Mutating a nanobody against a NIPSNAP protein

The target is a NIPSNAP protein from Gracilibacillus orientalis: MIYRRKMYNVDPSILDDFNEHFNKTLLPTQLKYGSRLVGRWMTKKDNGIMEIFAIWEYDNYENYEIIENKVKSDEEHVKRVQNWHKKNGWKRKTQRNIL

The starting nanobody, numbered sequentially along its chain: QVQLQESGGGLVQAGGSLRLSCAASGSIDSFLMIGWYRQAPGKQRELVAHSTDDGGTFYADSVKGRFTISRDNAKNTVYLQMNSLKPEDTAVYYCNAAELDDDFFLNFYWGQGTQVTVSS

A model of the two together, with the target as the first chain:
Amino acid sequence: MIYRRKMYNVDPSILDDFNEHFNKTLLPTQLKYGSRLVGRWMTKKDNGIMEIFAIWEYDNYENYEIIENKVKSDEEHVKRVQNWHKKNGWKRKTQRNIL
Amino acid sequence: QVQLQESGGGLVQAGGSLRLSCAASGSIDSFLMIGWYRQAPGKQRELVAHSTDDGGTFYADSVKGRFTISRDNAKNTVYLQMNSLKPEDTAVYYCNAAELDDDFFLNFYWGQGTQVTVSS
């Protein structure tokens, strides 16, 4: 088993939009190709920014790479993510951390 | 490695016009978004305008109707035409390009900035 941690710092003004993006776009595509969500957590930082992190589980590195290549090759998914960032991504801080 | 170089800043009187240029070292069609931010002294950097890879444009409310963003893909250059300039438009203007990495994280590239000063 291997685990991948993703972390985001999200401005409160776009929090609902980001959670909707996760639930309607990011999560369904990851599940479709075989990623397993261990959990997703949110905490409010002292400066009012929302910290969100998720942990994903994979059988091994080969399985992780196969799944990620399928996600990156899903043209409809890529377009949905691009469109979300064109609308929302320019007004927020987002950081990714990988375990 | 992407490089962005701004030009066209300067001193202008209120009501005047300037055109900013941003030359990219590579194709501007490869960016999800390319455009302009500005930062006035003591203020946070703010988006002014951007052009998207599908031909869309966005303008901050404070510049709508006065500023126009445009592209010349053959020259890998984006322009900001600034008309009816006000003292409030005084700032350092930065060219900015954005692209998604392989993990769908948005990465920003910045120019050095060009000063625009609008005198009353």

All structures and binding outcomes here are computed predictions, not measurements.

1. We begin with L100H + D103Q in the nanobody's CDR3, and this variant comes out behind the baseline, our best design so far, in the prediction. A hydrophobic side chain turns polar and a negative charge disappears. Neither this variant nor the starting design settles reliably on the target, so we have no contacts to explain the difference.

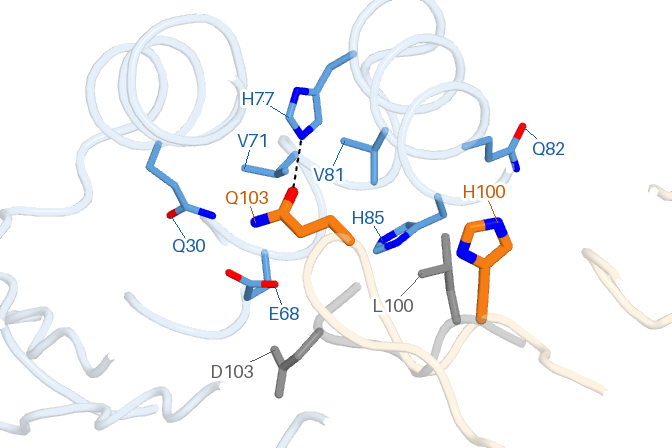
L100H + D103Q near target Val71, His77 and His85, with the old binder overlaid on the new pose, old side chains in gray, new ones in orange and target residues in blue. Each close-up shows one of several predicted models, with close polar atoms joined by dashes; a bond that most other predictions lack is treated as absent in the text.

2. With L32S, in CDR1, the modelled interaction gets weaker. Serine offers a small hydroxyl in place of leucine's hydrophobic bulk, but with the pose still uncertain, we cannot say whether that matters.

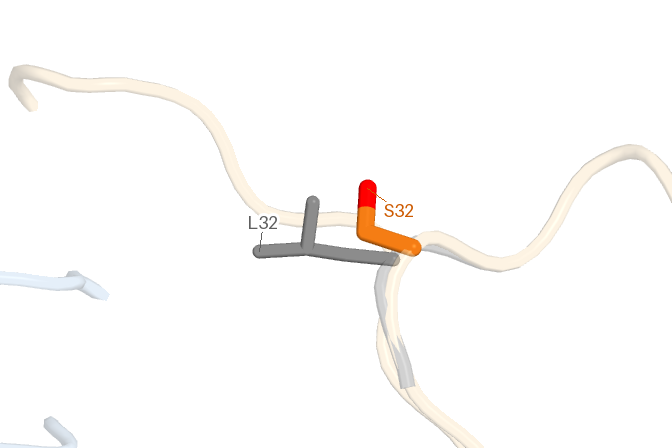
L32S, with the old binder overlaid on the new pose and no target residue near enough to draw.

3. D54M, in CDR2, is expected to give a weaker binder. It trades a short acid for a flexible, nonpolar chain. Again there is no dependable interface to interpret.

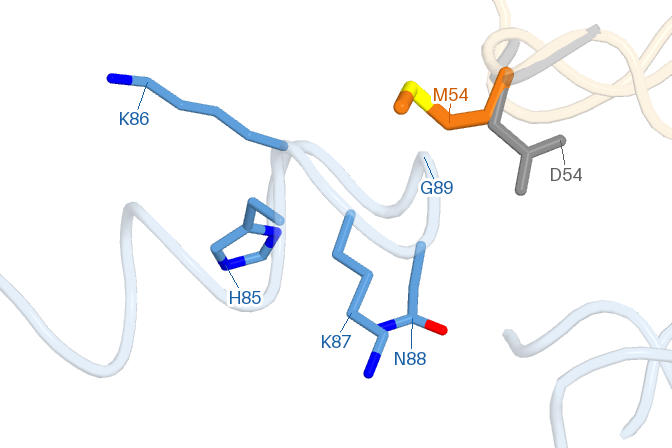
D54M near target His85, Lys86 and Lys87, with the old binder overlaid on the new pose.

4. Back in CDR3, L100G + F108L is predicted to destabilize the complex. Both mutations remove hydrophobic surface, and glycine also loosens a backbone. The binding site remains unresolved, as does the cause.

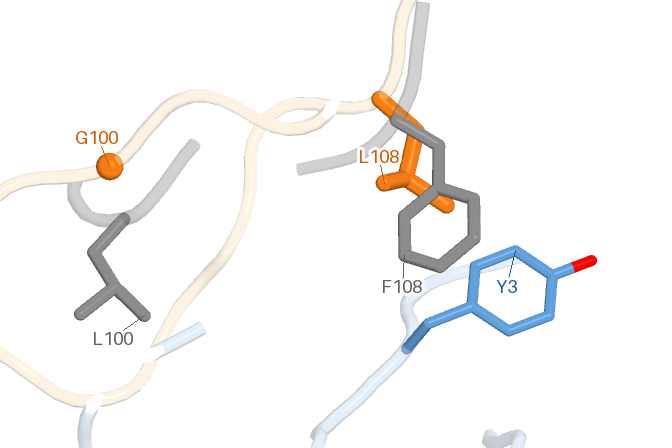
L100G + F108L near target Tyr3, with the old binder overlaid on the new pose.

5. T52Q + F104K + F105N comes out behind in the prediction. It lengthens a polar side chain in CDR2 and replaces neighboring CDR3 aromatics with a cation and an amide. Making the loop more polar in this way produces no convincing pose.

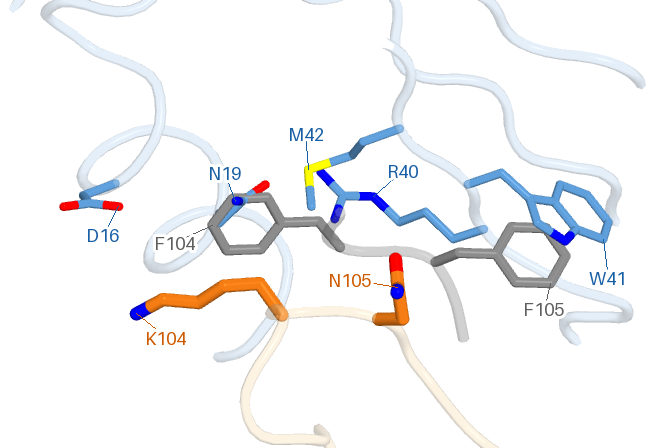
F104K + F105N near target Asp16, Arg40 and Trp41, with the old binder overlaid on the new pose.

6. For L32T + H50L, the modelled interaction weakens. CDR1 becomes more polar and CDR2 more hydrophobic, and without a trustworthy placement we cannot separate their effects.

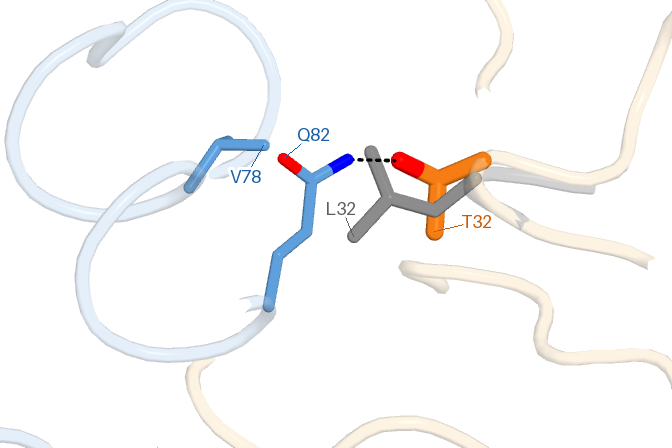
L32T near target Val78 and Gln82, with the old binder overlaid on the new pose.

7. T52W is expected to be a weaker binder than the baseline. Tryptophan gives CDR2 a broad ring that could be buried against a partner, yet the nanobody still finds no definite site.

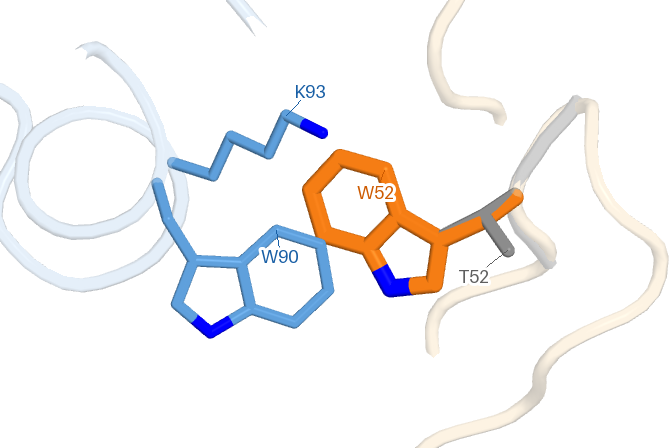
T52W near target Trp90 and Lys93, with the old binder overlaid on the new pose.

8. L32F + L100F + F108L falls behind in the prediction. The aromatic rings are redistributed, arriving at binder positions 32 and 100 and leaving position 108. The pose is too uncertain to suggest a reason.

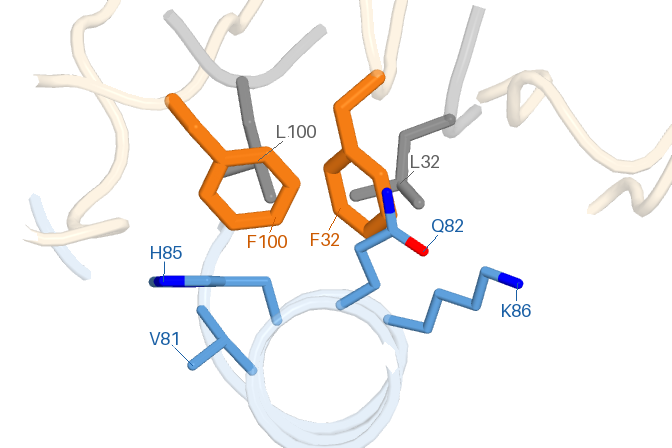
L32F + L100F near target Val81, Gln82, His85 and Lys86.

9. L100Y, on its own, is predicted to destabilize the complex. Tyrosine brings a ring and a hydroxyl to CDR3, but neither has an identifiable partner. Our baseline is still the starting sequence.

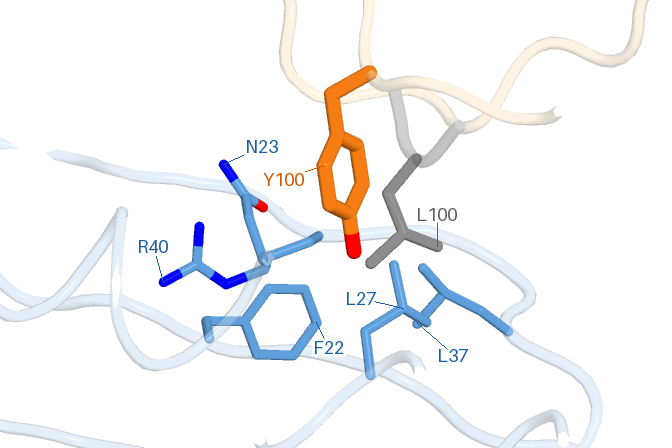
L100Y near target Phe22, Leu27 and Arg40, with the old binder overlaid on the new pose.

10. D102H + F108D, both in CDR3, comes out ahead in the prediction and becomes the baseline. Now we have a pose we can read. The binder's Asp108 forms a salt bridge with target Arg92, in a loop rich in basic residues, while its His102 only grazes target Glu68 and Lys72. In effect, a negative charge moves from beside a target glutamate to beside an arginine. That makes chemical sense, although we cannot credit either mutation alone.

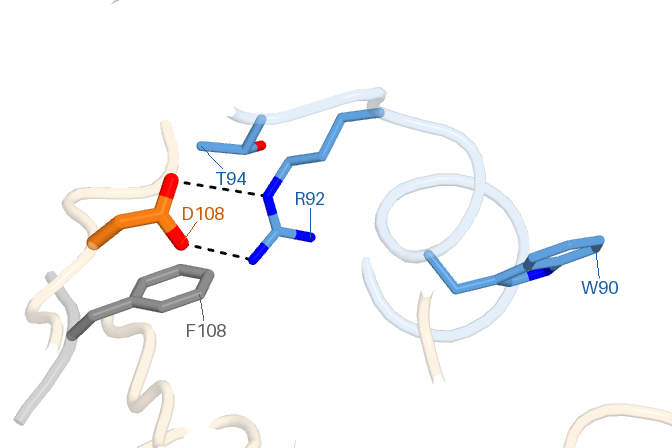
F108D with target Trp90, Arg92 and Thr94.

11. With L100Y + D103E, the modelled interaction gets much weaker. In the baseline, CDR3's Leu100 rests against Val81 and His85 on a target helix. The binder's Asp103 forms salt bridges with Arg4 and Lys6 on a target strand, while lying near the like charge of target Glu68. Both replacements are larger, and the pose becomes unreliable, perhaps because they disturb this fit.

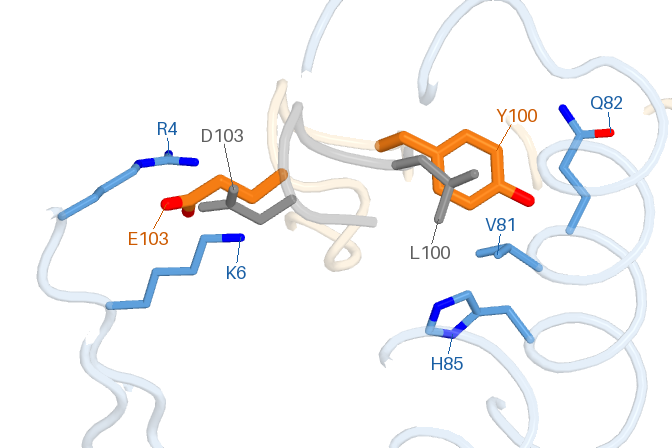
L100Y + D103E near target Arg4, Lys6, Val81 and His85, with the variant overlaid on the earlier design's pose.

12. N96W + L100Q + F104W is expected to be a far weaker binder. In the baseline's CDR3, Asn96 just brushes target Arg92, and Leu100 lies along the helix. Phe104 nestles among target Val71, His77, Val78 and Val81, with a backbone hydrogen bond to target His85. After the mutations there is no clear pose. Crowding by the tryptophans or a polar amide against a hydrophobic patch could each be responsible.

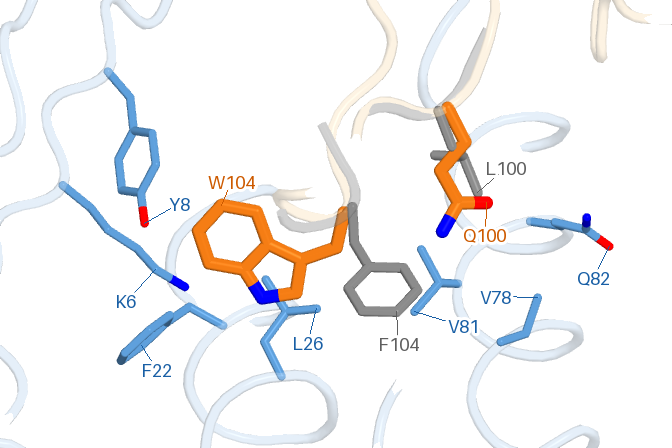
L100Q + F104W near target Tyr8, Val78, Val81 and Gln82, with the variant overlaid on the earlier design's pose.

13. D103E by itself comes out behind in the prediction. The charge is the same and the side chain is just one methylene longer, yet the pose that held the binder's Asp103 against target Arg4 and Lys6 is no longer dependable. We can infer that, in this version of the loop, reach matters as well as charge.

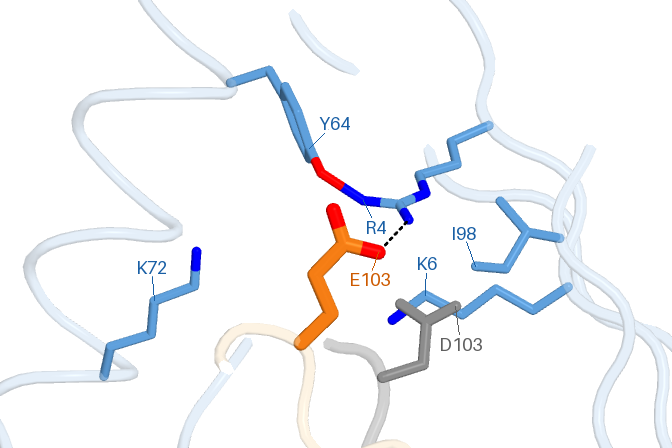
D103E with target Arg4, Lys6 and Tyr64.

14. H50V + D103E + F104L is predicted to stabilize the complex, and we carry all three forward. In CDR2, His50 only skimmed target Lys86 and Trp90, whereas Val50 sits against the Trp90 ring. The binder's Glu103 keeps the salt bridge to target Arg4, exchanges Lys6 for Arg96 and hydrogen-bonds to Tyr64, with Glu68 still close. Binder Leu104 retains only target Val78 from the phenylalanine's contacts, and binder Phe105 leaves target Phe18.

Elsewhere, binder Met33 meets target Trp90, and framework Tyr37 hydrogen-bonds to that tryptophan's backbone and leans on target Lys93. So a glutamate that costs us alone is accommodated in company, possibly because the other mutations let the nanobody sit differently.

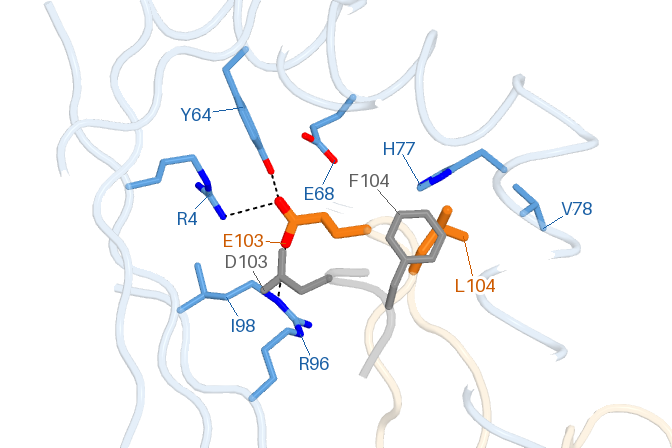
D103E + F104L with target Arg4, Tyr64, Glu68, Val78 and Arg96.

15. With M33I, in CDR1, the modelled interaction gets stronger, and this becomes the baseline. Methionine touched target His85 and Trp90. Isoleucine keeps Trp90 and trades His85 for Lys86 and Gly89, where the target helix gives way to a loop. Framework residues Gln44 and Arg45 also come up against target Thr94. The gain belongs to this one mutation, and a plausible reason is that a stiffer, branched hydrophobic side chain fits that corner better.

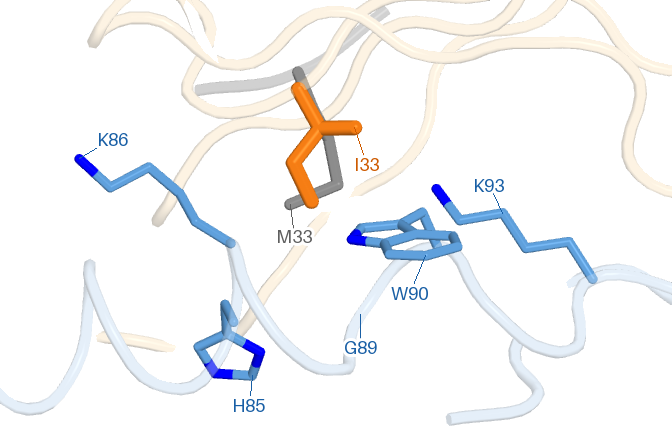
M33I with target His85, Lys86, Gly89 and Trp90.

16. N96Y is expected to make a weaker binder. In the current baseline, Asn96 at the base of CDR3 both touches target Lys93 and hydrogen-bonds to it. Tyrosine keeps the touch and loses the bond, which suggests that a well-placed small amide is worth more here than extra surface.

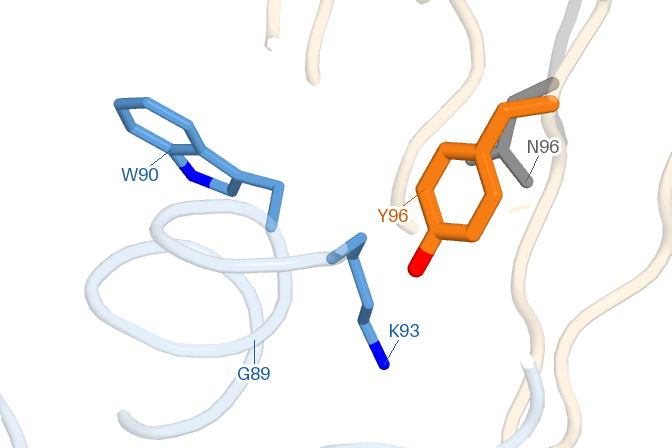
N96Y with target Gly89, Trp90 and Lys93.

17. L32Y + F58Y comes out far behind in the prediction. Beforehand, CDR1's Leu32 lies against target Gln82 and Lys86, and CDR2's Phe58 against target Trp90. Afterward, the nanobody has no reliable placement. A ring may be too bulky at position 32, or a hydroxyl unwelcome beside the tryptophan, and this variant cannot tell us which.

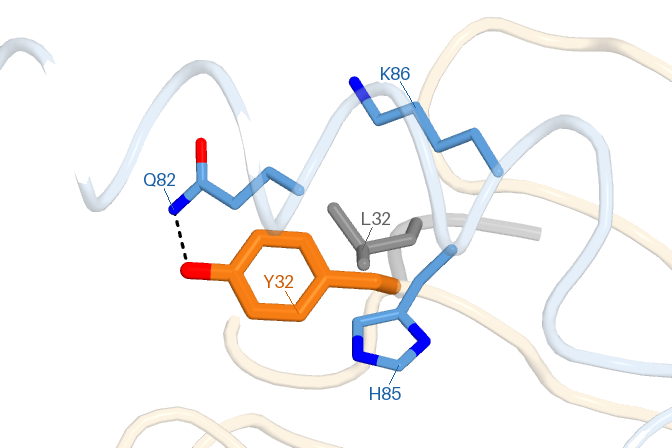
L32Y with target Gln82, His85 and Lys86.

18. A98M + L106P, in CDR3, is predicted to stabilize the complex greatly, and we keep both. Ala98 made only glancing contact with target Lys93, while the longer Met98 reaches target His85. Pro106 preserves the leucine's contact with His85 and adds target Tyr8. Methionine may fill spare space, and proline may stiffen the loop in a useful shape, but their contributions are not separated.

The neighbors adjust too. Binder Leu104 gains target Val81 as Leu100 releases it, and binder Phe105 shifts from target Lys6 to Met7. Binder Gln44 loses target Thr94, and the variant comes out ahead despite binder Glu103 again lying close to target Glu68.

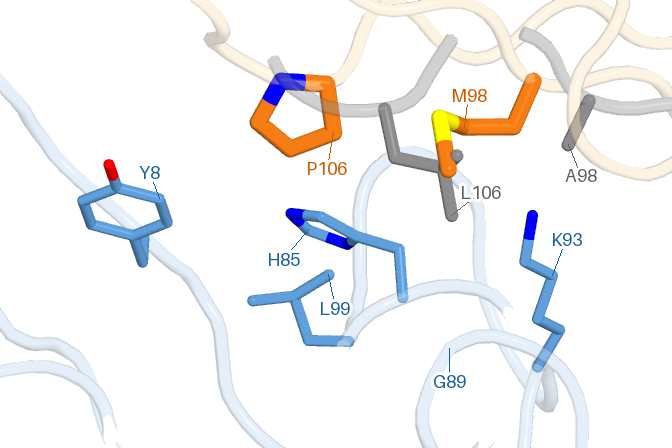
A98M + L106P with target Tyr8, His85, Gly89 and Lys93.

19. With I33T + D108Y, the modelled interaction gets weaker. In CDR1, Thr33 keeps target Lys86 but loses the isoleucine's contacts with Gly89 and Trp90. In CDR3, Asp108, by now forming a salt bridge with target Lys93 and a hydrogen bond to the backbone of target Asn97, gives way to a tyrosine that touches Asn97 and bonds to the backbone of target Gly89. Binder Asn96 also loses its hydrogen bond to Lys93, and framework Trp110 its contact with that lysine. The new interactions apparently do not repay the losses around Trp90 and Lys93.

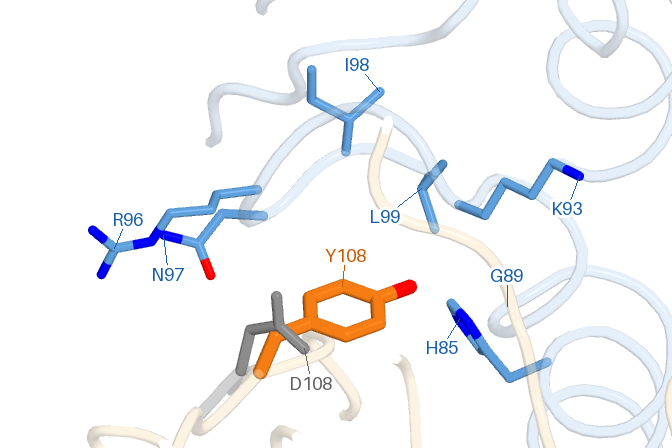
D108Y with target Gly89, Lys93 and Asn97.

The best design overall is variant 18, which carries M33I + H50V + A98M + D102H + D103E + F104L + L106P + F108D. It has a confidently modelled interface and is expected to be a far stronger binder than the starting nanobody.

Its sequence is: QVQLQESGGGLVQAGGSLRLSCAASGSIDSFLIIGWYRQAPGKQRELVAVSTDDGGTFYADSVKGRFTISRDNAKNTVYLQMNSLKPEDTAVYYCNAMELDHELFPNDYWGQGTQVTVSS

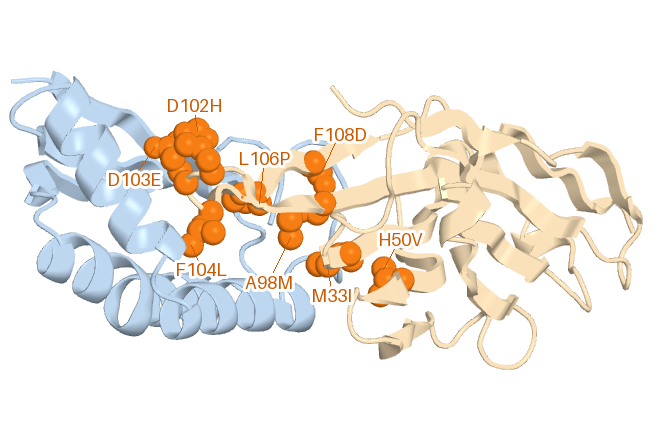
The whole final complex, with the target in pale blue, the binder in pale orange and side chains that differ from the start as orange spheres.

So what does this target want? Around its Trp90, the predictions favor hydrophobic side chains, supplied by binder Ile33, Leu47, Val50 and Phe58, with Tyr37 hydrogen-bonding to the backbone. They favor a second nonpolar surface along the target helix from Val78 to His85, made by binder Leu32, Met98, Leu100, Leu104 and Pro106. Binder Phe105 and Pro106 extend that surface to the strand carrying target Met7 and Tyr8.

For the target's basic residues, the predictions favor well-placed acids: binder Asp53 and Asp54 for Lys86, Glu103 for Arg4, and Asp108 for Lys93. That last lysine also takes a hydrogen bond from binder Asn96 and lies against Tyr37 and Trp110.

They argue against tyrosine at binder position 96 and against lengthening the acid at 103 without accompanying changes. More tentatively, since the evidence comes from combined mutations or uncertain poses, they discourage replacing Leu32 or Leu100, making position 33 polar, putting tryptophan at 104 or giving up the charge at 108.